The binder covers a patch of an OmpA family protein from unclassified Roseateles where an acidic loop lies beside strands bearing both polar and hydrophobic side chains.

Target sequence: MKYLTRFLLPLLLLLLAACQQLPPAPSAAPPRWTEAQVQALRSLGFSSEDGEEWSLNLAASLLFDFDSERLKPQQMQQLEQVGRTLAGVGVPGLRIEGHSDNVGDADYNRRLSLRRAGSVAQALAAAGLQADKLPTQGFGSAKPIADNASESGRAQNRRVVLIAPSL

Starting nanobody (VHH): QVQLQESGGGLVQPGGSLRLSCAASGSSISSYRVGWYRQAPGKQREPVAISSRRGTTFYAEPVKGRFTISRDNAQNKVYLQMNSLKPEDTAVYYCWLRRSVTDASSWGQGTQVTVSS

Co-folded model of the target and the binder:
Amino acid sequence: MKYLTRFLLPLLLLLLAACQQLPPAPSAAPPRWTEAQVQALRSLGFSSEDGEEWSLNLAASLLFDFDSERLKPQQMQQLEQVGRTLAGVGVPGLRIEGHSDNVGDADYNRRLSLRRAGSVAQALAAAGLQADKLPTQGFGSAKPIADNASESGRAQNRRVVLIAPSL
Amino acid sequence: QVQLQESGGGLVQPGGSLRLSCAASGSSISSYRVGWYRQAPGKQREPVAISSRRGTTFYAEPVKGRFTISRDNAQNKVYLQMNSLKPEDTAVYYCWLRRSVTDASSWGQGTQVTVSS
């Protein structure tokens, strides 16, 4: 009778159990933007409160004429440069949100804000970001960041926001 | 729609500790970035500590290593543990929430912290 095999088997099972532990659940820190990506985002004027989600606010009056979704030619060129820079550092895409003040018809403002986000997405896609990585939304006046009672506040609410979402 | 109420401020000697608490109501904080800002007399409001929705923390350089932010999503509360307090930490401290970078911030009323001998 081989007592050595009886004692080695329990010890081997303990060692195998320790060696066969499942890898820890994916509890590692979430993926982060690389230093090159952060530098590109900052150089283009993006900001972040938590380093995970980055945004760039673009005033509608800078981008478009009144009641229009057509980008001014200089702003189209600048957006193409944004797209080239971000694609060059491997930023996979952006979420594009259109926003308005509360003046006028709410449904019209929602539709115009969506068309404006679409125009911005099209300019970014022309420069190397993939169109299916540039989702657009139009919120109209549903998400104010400033007081619609003042013209200064309304001007701040009339915007397109480029968002690099948390990875 | 989200309402914020701070507590735990007060007068403390240099080197002391305080724990600020913020109770949120009207919505779950689990879908929010949360944090603490402060405003000293004659200065602009500045970020102090921020917790992302996933729990990643950011601290302003002057408080790093001394302050710790935490959140309790189940009780809908945000905390700031402040250790090794200095006179330059004297300010009104504001609880802050923001869902997305395209949403407005929500602010508490503020709680005074005074560090003085």

Numbering is sequential along each chain, not by an antibody scheme. All structures and binding effects here are computed, so experiments might tell a different story. Each mutant is built on and compared with the running best, initially the starting design.

## S52L

What does S52L do in the binder's CDR2?

Prediction: Binding is much weaker. Serine lies against target D50 and hydrogen-bonds to E52. Leucine is bulkier and cannot make that bond, which may explain why the mutant has no reliable pose. The starting design stays.

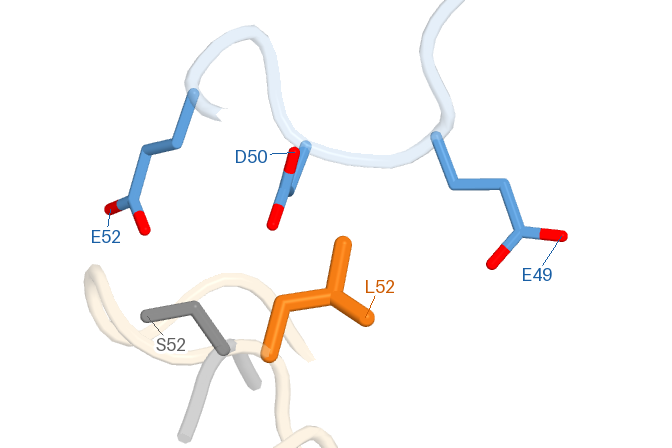
S52L near target E49, D50 and E52, with the old side chain gray, the new one orange and target residues blue. Throughout, dashed lines are the polar contacts of just the one model drawn; the description keeps to bonds found in a majority of the models.

## R33N

How does R33N fare in CDR1?

Prediction: Far weaker binding rules it out. Arginine forms salt bridges with target D50 and E53. The new contacts are uncertain, but short, neutral asparagine cannot pair with those charges.

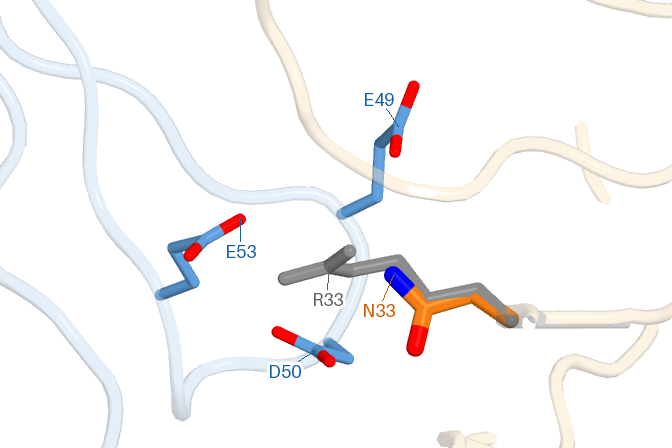
R33N laid onto the earlier pose, with target E49, D50 and E53.

## S52H

What about a histidine in CDR2, S52H?

Prediction: Again binding is much weaker, with no dependable pose. Histidine can hydrogen-bond, but its ring may not fit where serine meets target D50 and E52.

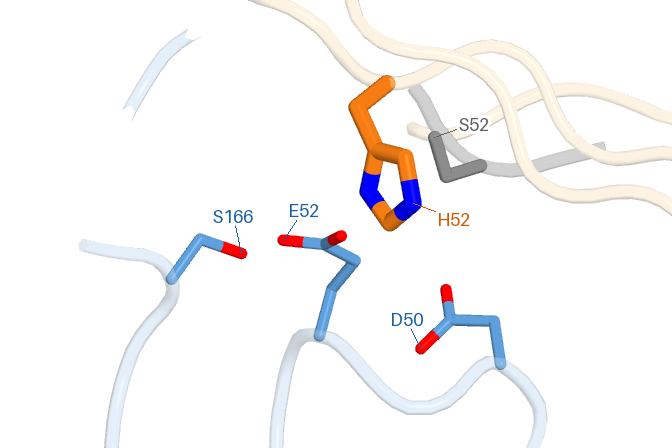
S52H with target D50, E52 and S166.

## S100A

Does removing a CDR3 hydroxyl through S100A matter?

Prediction: Binding is essentially unchanged, and the swap is not kept. Serine only grazes target E53 and R95, and alanine makes no lasting contact. Binder R54 also loses its contact with target P30, apparently at little cost.

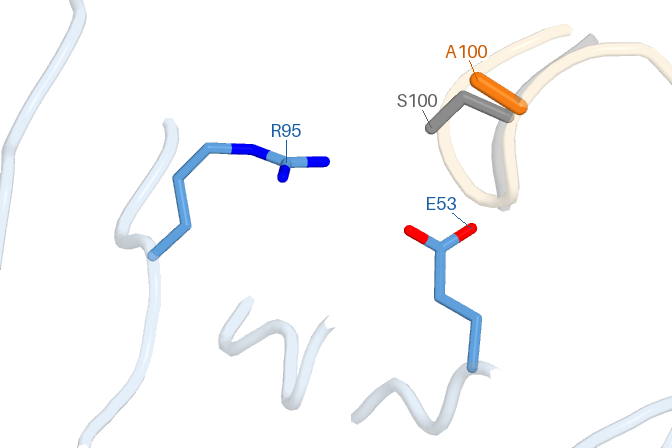
S100A with target E53 and R95.

## R98Q

What follows from R98Q in CDR3?

Prediction: The mutant binds far more weakly and cannot be placed reliably. Arginine rests against target E49 in a salt bridge. Glutamine is polar but uncharged, suggesting that polarity alone is not enough.

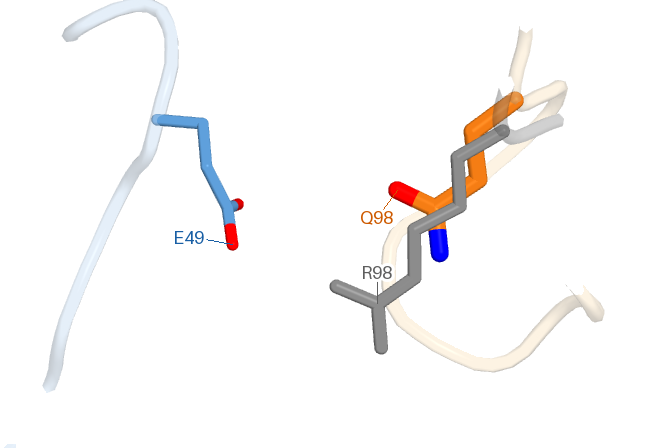
R98Q with target E49.

## T102E and A104L

How do T102E and A104L act together in CDR3?

Prediction: Binding is weaker, and both are dropped. Threonine hydrogen-bonds to target E97 and K143 and nestles against V161 and I163, while alanine just brushes target P144. Glutamate might repel E97, but the pose is uncertain and either swap could be responsible.

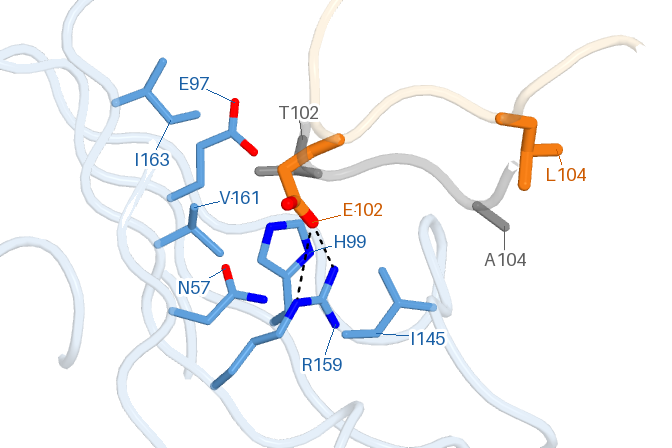
T102E and A104L with target residues including E97, V161 and I163.

## R33L and V101A

Suppose R33L in CDR1 accompanies V101A in CDR3: what then?

Prediction: Much weaker binding results, without a settled pose. Leucine cannot keep arginine's salt bridges to target D50 and E53. Alanine offers less surface than valine, which touches target E53, S55 and I163. Both losses may contribute.

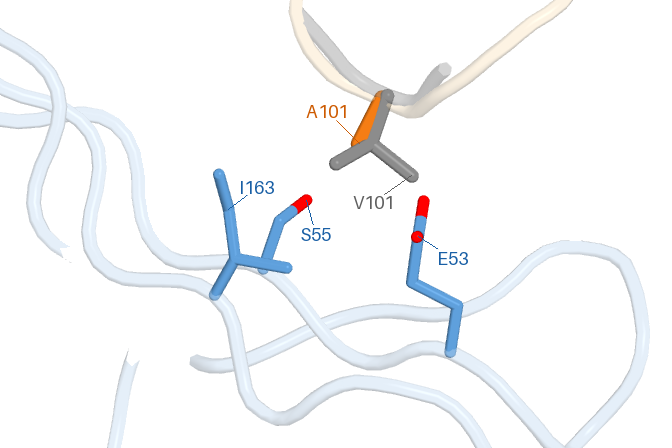
V101A with target E53, S55 and I163.

## R33H and T56W

What happens with R33H in CDR1 and T56W in CDR2?

Prediction: This pair binds far more weakly, and its contacts are unresolved. Mostly neutral histidine probably replaces arginine poorly beside the acidic loop, while bulky tryptophan removes the hydroxyl that bonds to target E52. Their effects cannot be separated.

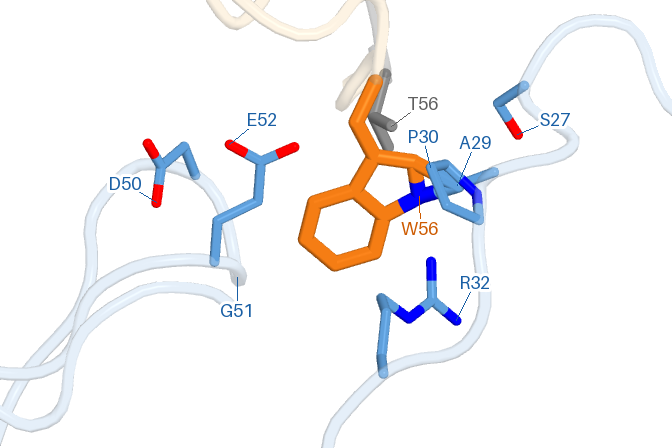
T56W with target residues including D50, G51 and E52.

## T102F

How does CDR3 respond to T102F?

Prediction: Binding becomes much weaker, and no clear pose emerges. Phenylalanine might seem suited to target V161 and I163, but it forfeits threonine's hydrogen bonds to target E97 and K143 and may crowd the strands.

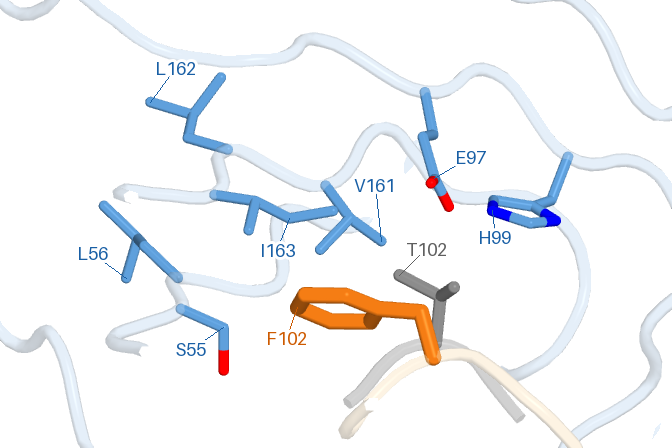
T102F with target residues including E97, H99, V161 and I163.

## S52T and T56S

What if two CDR2 residues trade places, S52T with T56S?

Prediction: Binding is far weaker. Both original residues hydrogen-bond to target E52, and both replacements retain a hydroxyl. Exact geometry may matter, but without a trustworthy pose the contacts do not explain the loss.

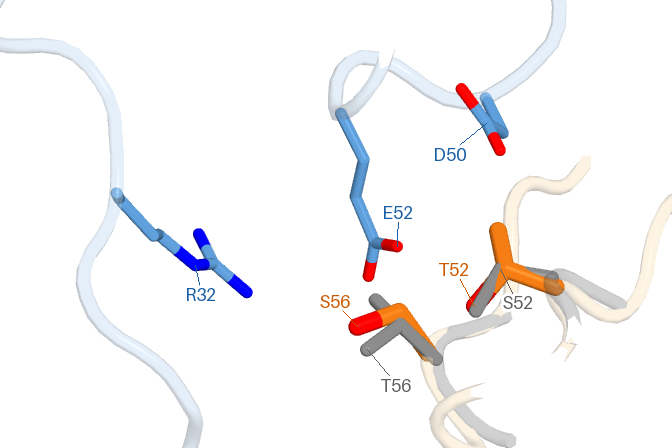
S52T and T56S laid onto the earlier pose, with target R32, D50 and E52.

## I50N

What does the polar swap I50N bring to CDR2?

Prediction: It brings much weaker binding and an uncertain pose. Isoleucine only skims target E49 and D50, too little to explain the effect. Perhaps its hydrophobic bulk supports neighbouring binder side chains.

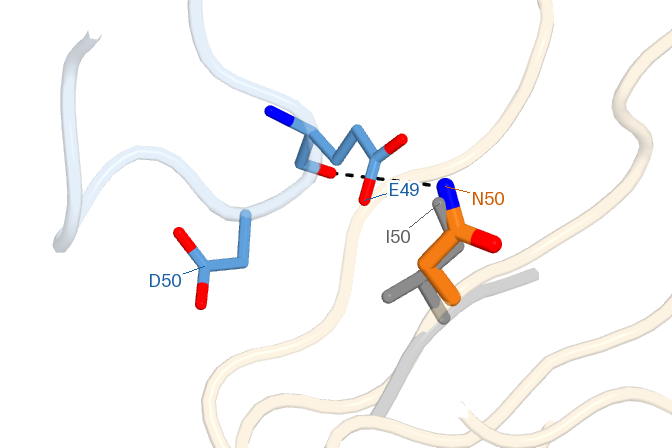
I50N with target E49 and D50.

## W96F

Does ring size matter when CDR3 takes W96F?

Prediction: Binding is weaker, so the starting design remains the running best. Tryptophan lies against target E49. The smaller ring may cover that side chain less well, though its placement is unclear.

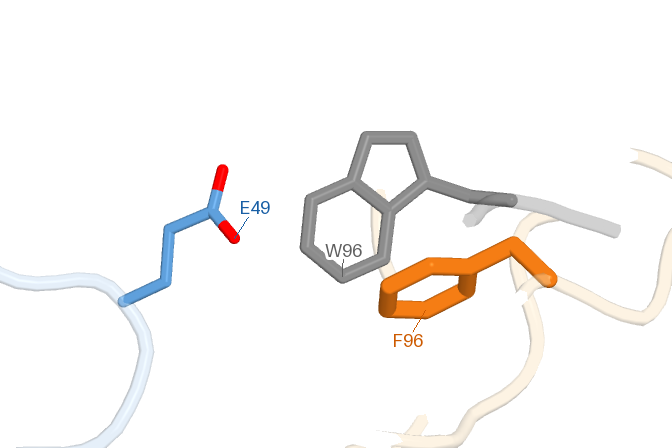
W96F with target E49.

## V101P

What does proline do to CDR3 in V101P?

Prediction: Binding is stronger, and this mutant becomes the running best. Proline still touches target E53 and S55, but loses valine's backbone hydrogen bond to E53 and its contact with I163. Binder R98 and T102 also lose packing against target E49 and I163, respectively. These losses do not explain the gain; proline may stiffen the loop in a useful shape.

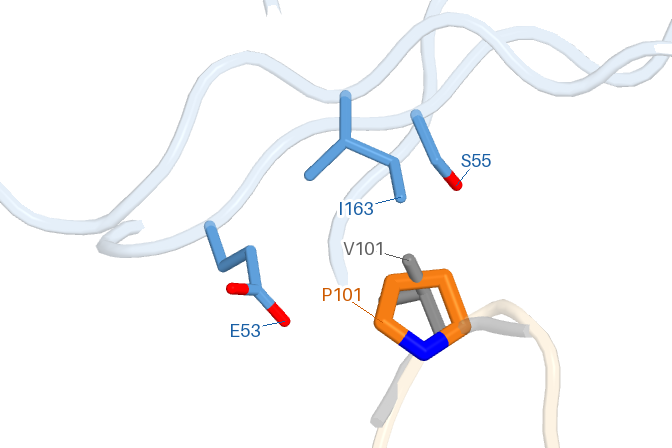
V101P with target E53, S55 and I163.

## R33E and R53K

With proline carried forward, how do R33E in CDR1 and R53K in CDR2 fare?

Prediction: Far weaker binding eliminates the pair. In the running best, binder R33 forms salt bridges with target E49 and E53, while binder R53 hardly reaches target E53 and S166. Repulsion between glutamate and the acidic loop is plausible, but the pose is unresolved and neither swap is isolated.

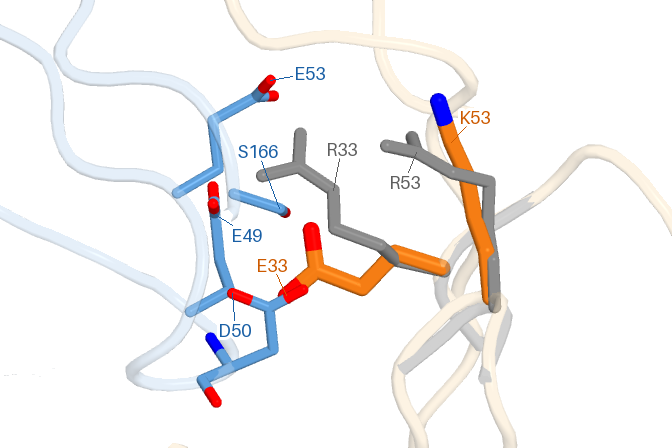
R33E and R53K laid onto the earlier pose, with target E49, D50, E53 and S166.

## T102Y

What comes of T102Y in CDR3?

Prediction: Binding is much weaker, with no reliable placement. Threonine now fits against target E97, H99 and V161, hydrogen-bonding to E97, K143 and, through backbone, R159. Tyrosine has a hydroxyl too, so its result, alongside phenylalanine's, suggests a size limit.

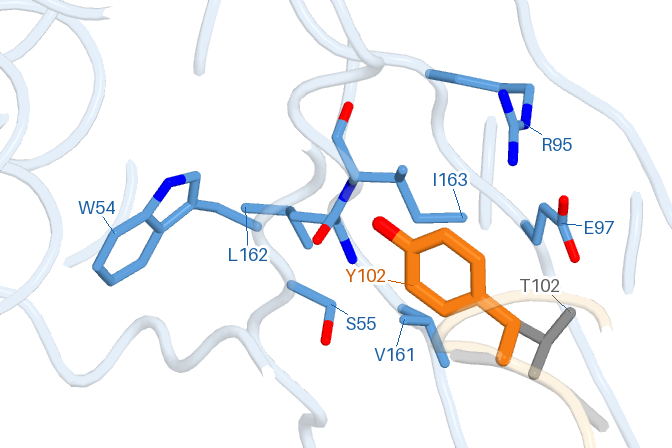
T102Y laid onto the earlier pose, with target residues including E97, V161 and I163.

## D103E

What does lengthening a CDR3 acid with D103E do?

Prediction: It makes binding weaker, so aspartate stays. The salt bridge to target K143 survives, but binder T102 loses its hydrogen bond to that lysine. The extra methylene may disturb an arrangement that lets both residues share it.

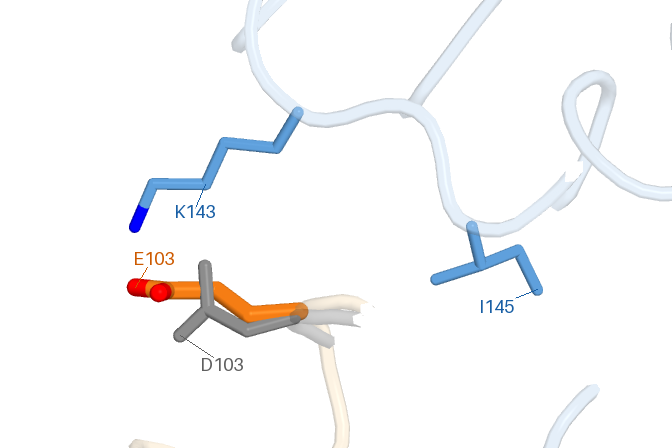
D103E with target K143 and I145.

## R33K

How does lysine compare with arginine when CDR1 takes R33K?

Prediction: Stronger binding carries R33K into the running best. Lysine keeps the salt bridges to target E49 and E53 and the contact with D50. Unlike the other replacements here, it preserves the positive charge, which appears to be the requirement. The contacts do not show why it surpasses arginine.

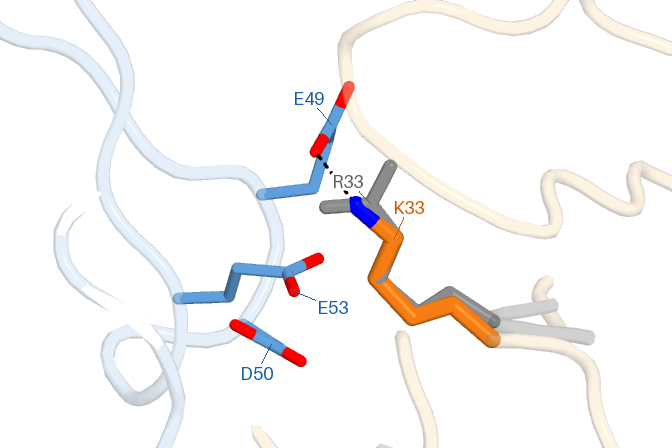
R33K with target E49, D50 and E53.

## S31L and F58V

What results from S31L in CDR1 with F58V in CDR2?

Prediction: Binding is stronger, and both swaps are kept. Neither serine nor leucine at binder position 31 contacts the target steadily. Phenylalanine touches target D50 and G51, whereas valine touches only D50. The gain is unexplained by these contacts and cannot be assigned to either swap.

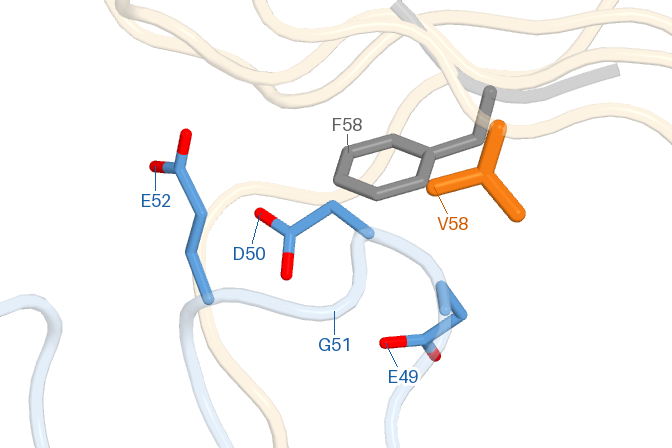
F58V with target E49, D50, G51 and E52.

## What the target wants

The overall best carries S31L, R33K, F58V and V101P. Its interface is modelled with confidence, and its predicted binding is much stronger than the starting design's.

Final sequence: QVQLQESGGGLVQPGGSLRLSCAASGSSISLYKVGWYRQAPGKQREPVAISSRRGTTVYAEPVKGRFTISRDNAQNKVYLQMNSLKPEDTAVYYCWLRRSPTDASSWGQGTQVTVSS

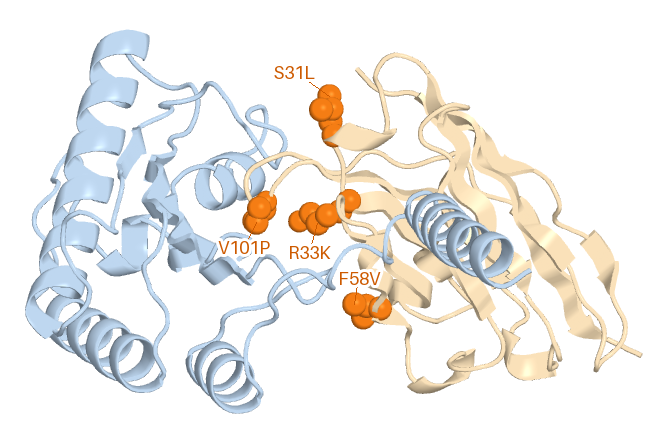
The final complex, with the target pale blue, the binder pale orange and side chains changed from the start as orange spheres.

At the target's acidic loop, the predictions favor positive charges and small hydrogen-bond donors. Binder K33 pairs with target E49 and E53, and binder R98 with E49. Target E52 receives hydrogen bonds from binder S52 and T56 and a salt bridge from binder R54, which no mutant tests. Binder I50, V58 and W96 supply hydrophobic surface against the same loop.

Toward the strands, the predictions favor compact CDR3 residues: proline at 101, threonine at 102 for target E97 and K143, and aspartate at 103 to share K143. They argue against removing positive charge at binder positions 33 or 98, enlarging 52, 102 or 103, making 50 polar, or shrinking the ring at 96.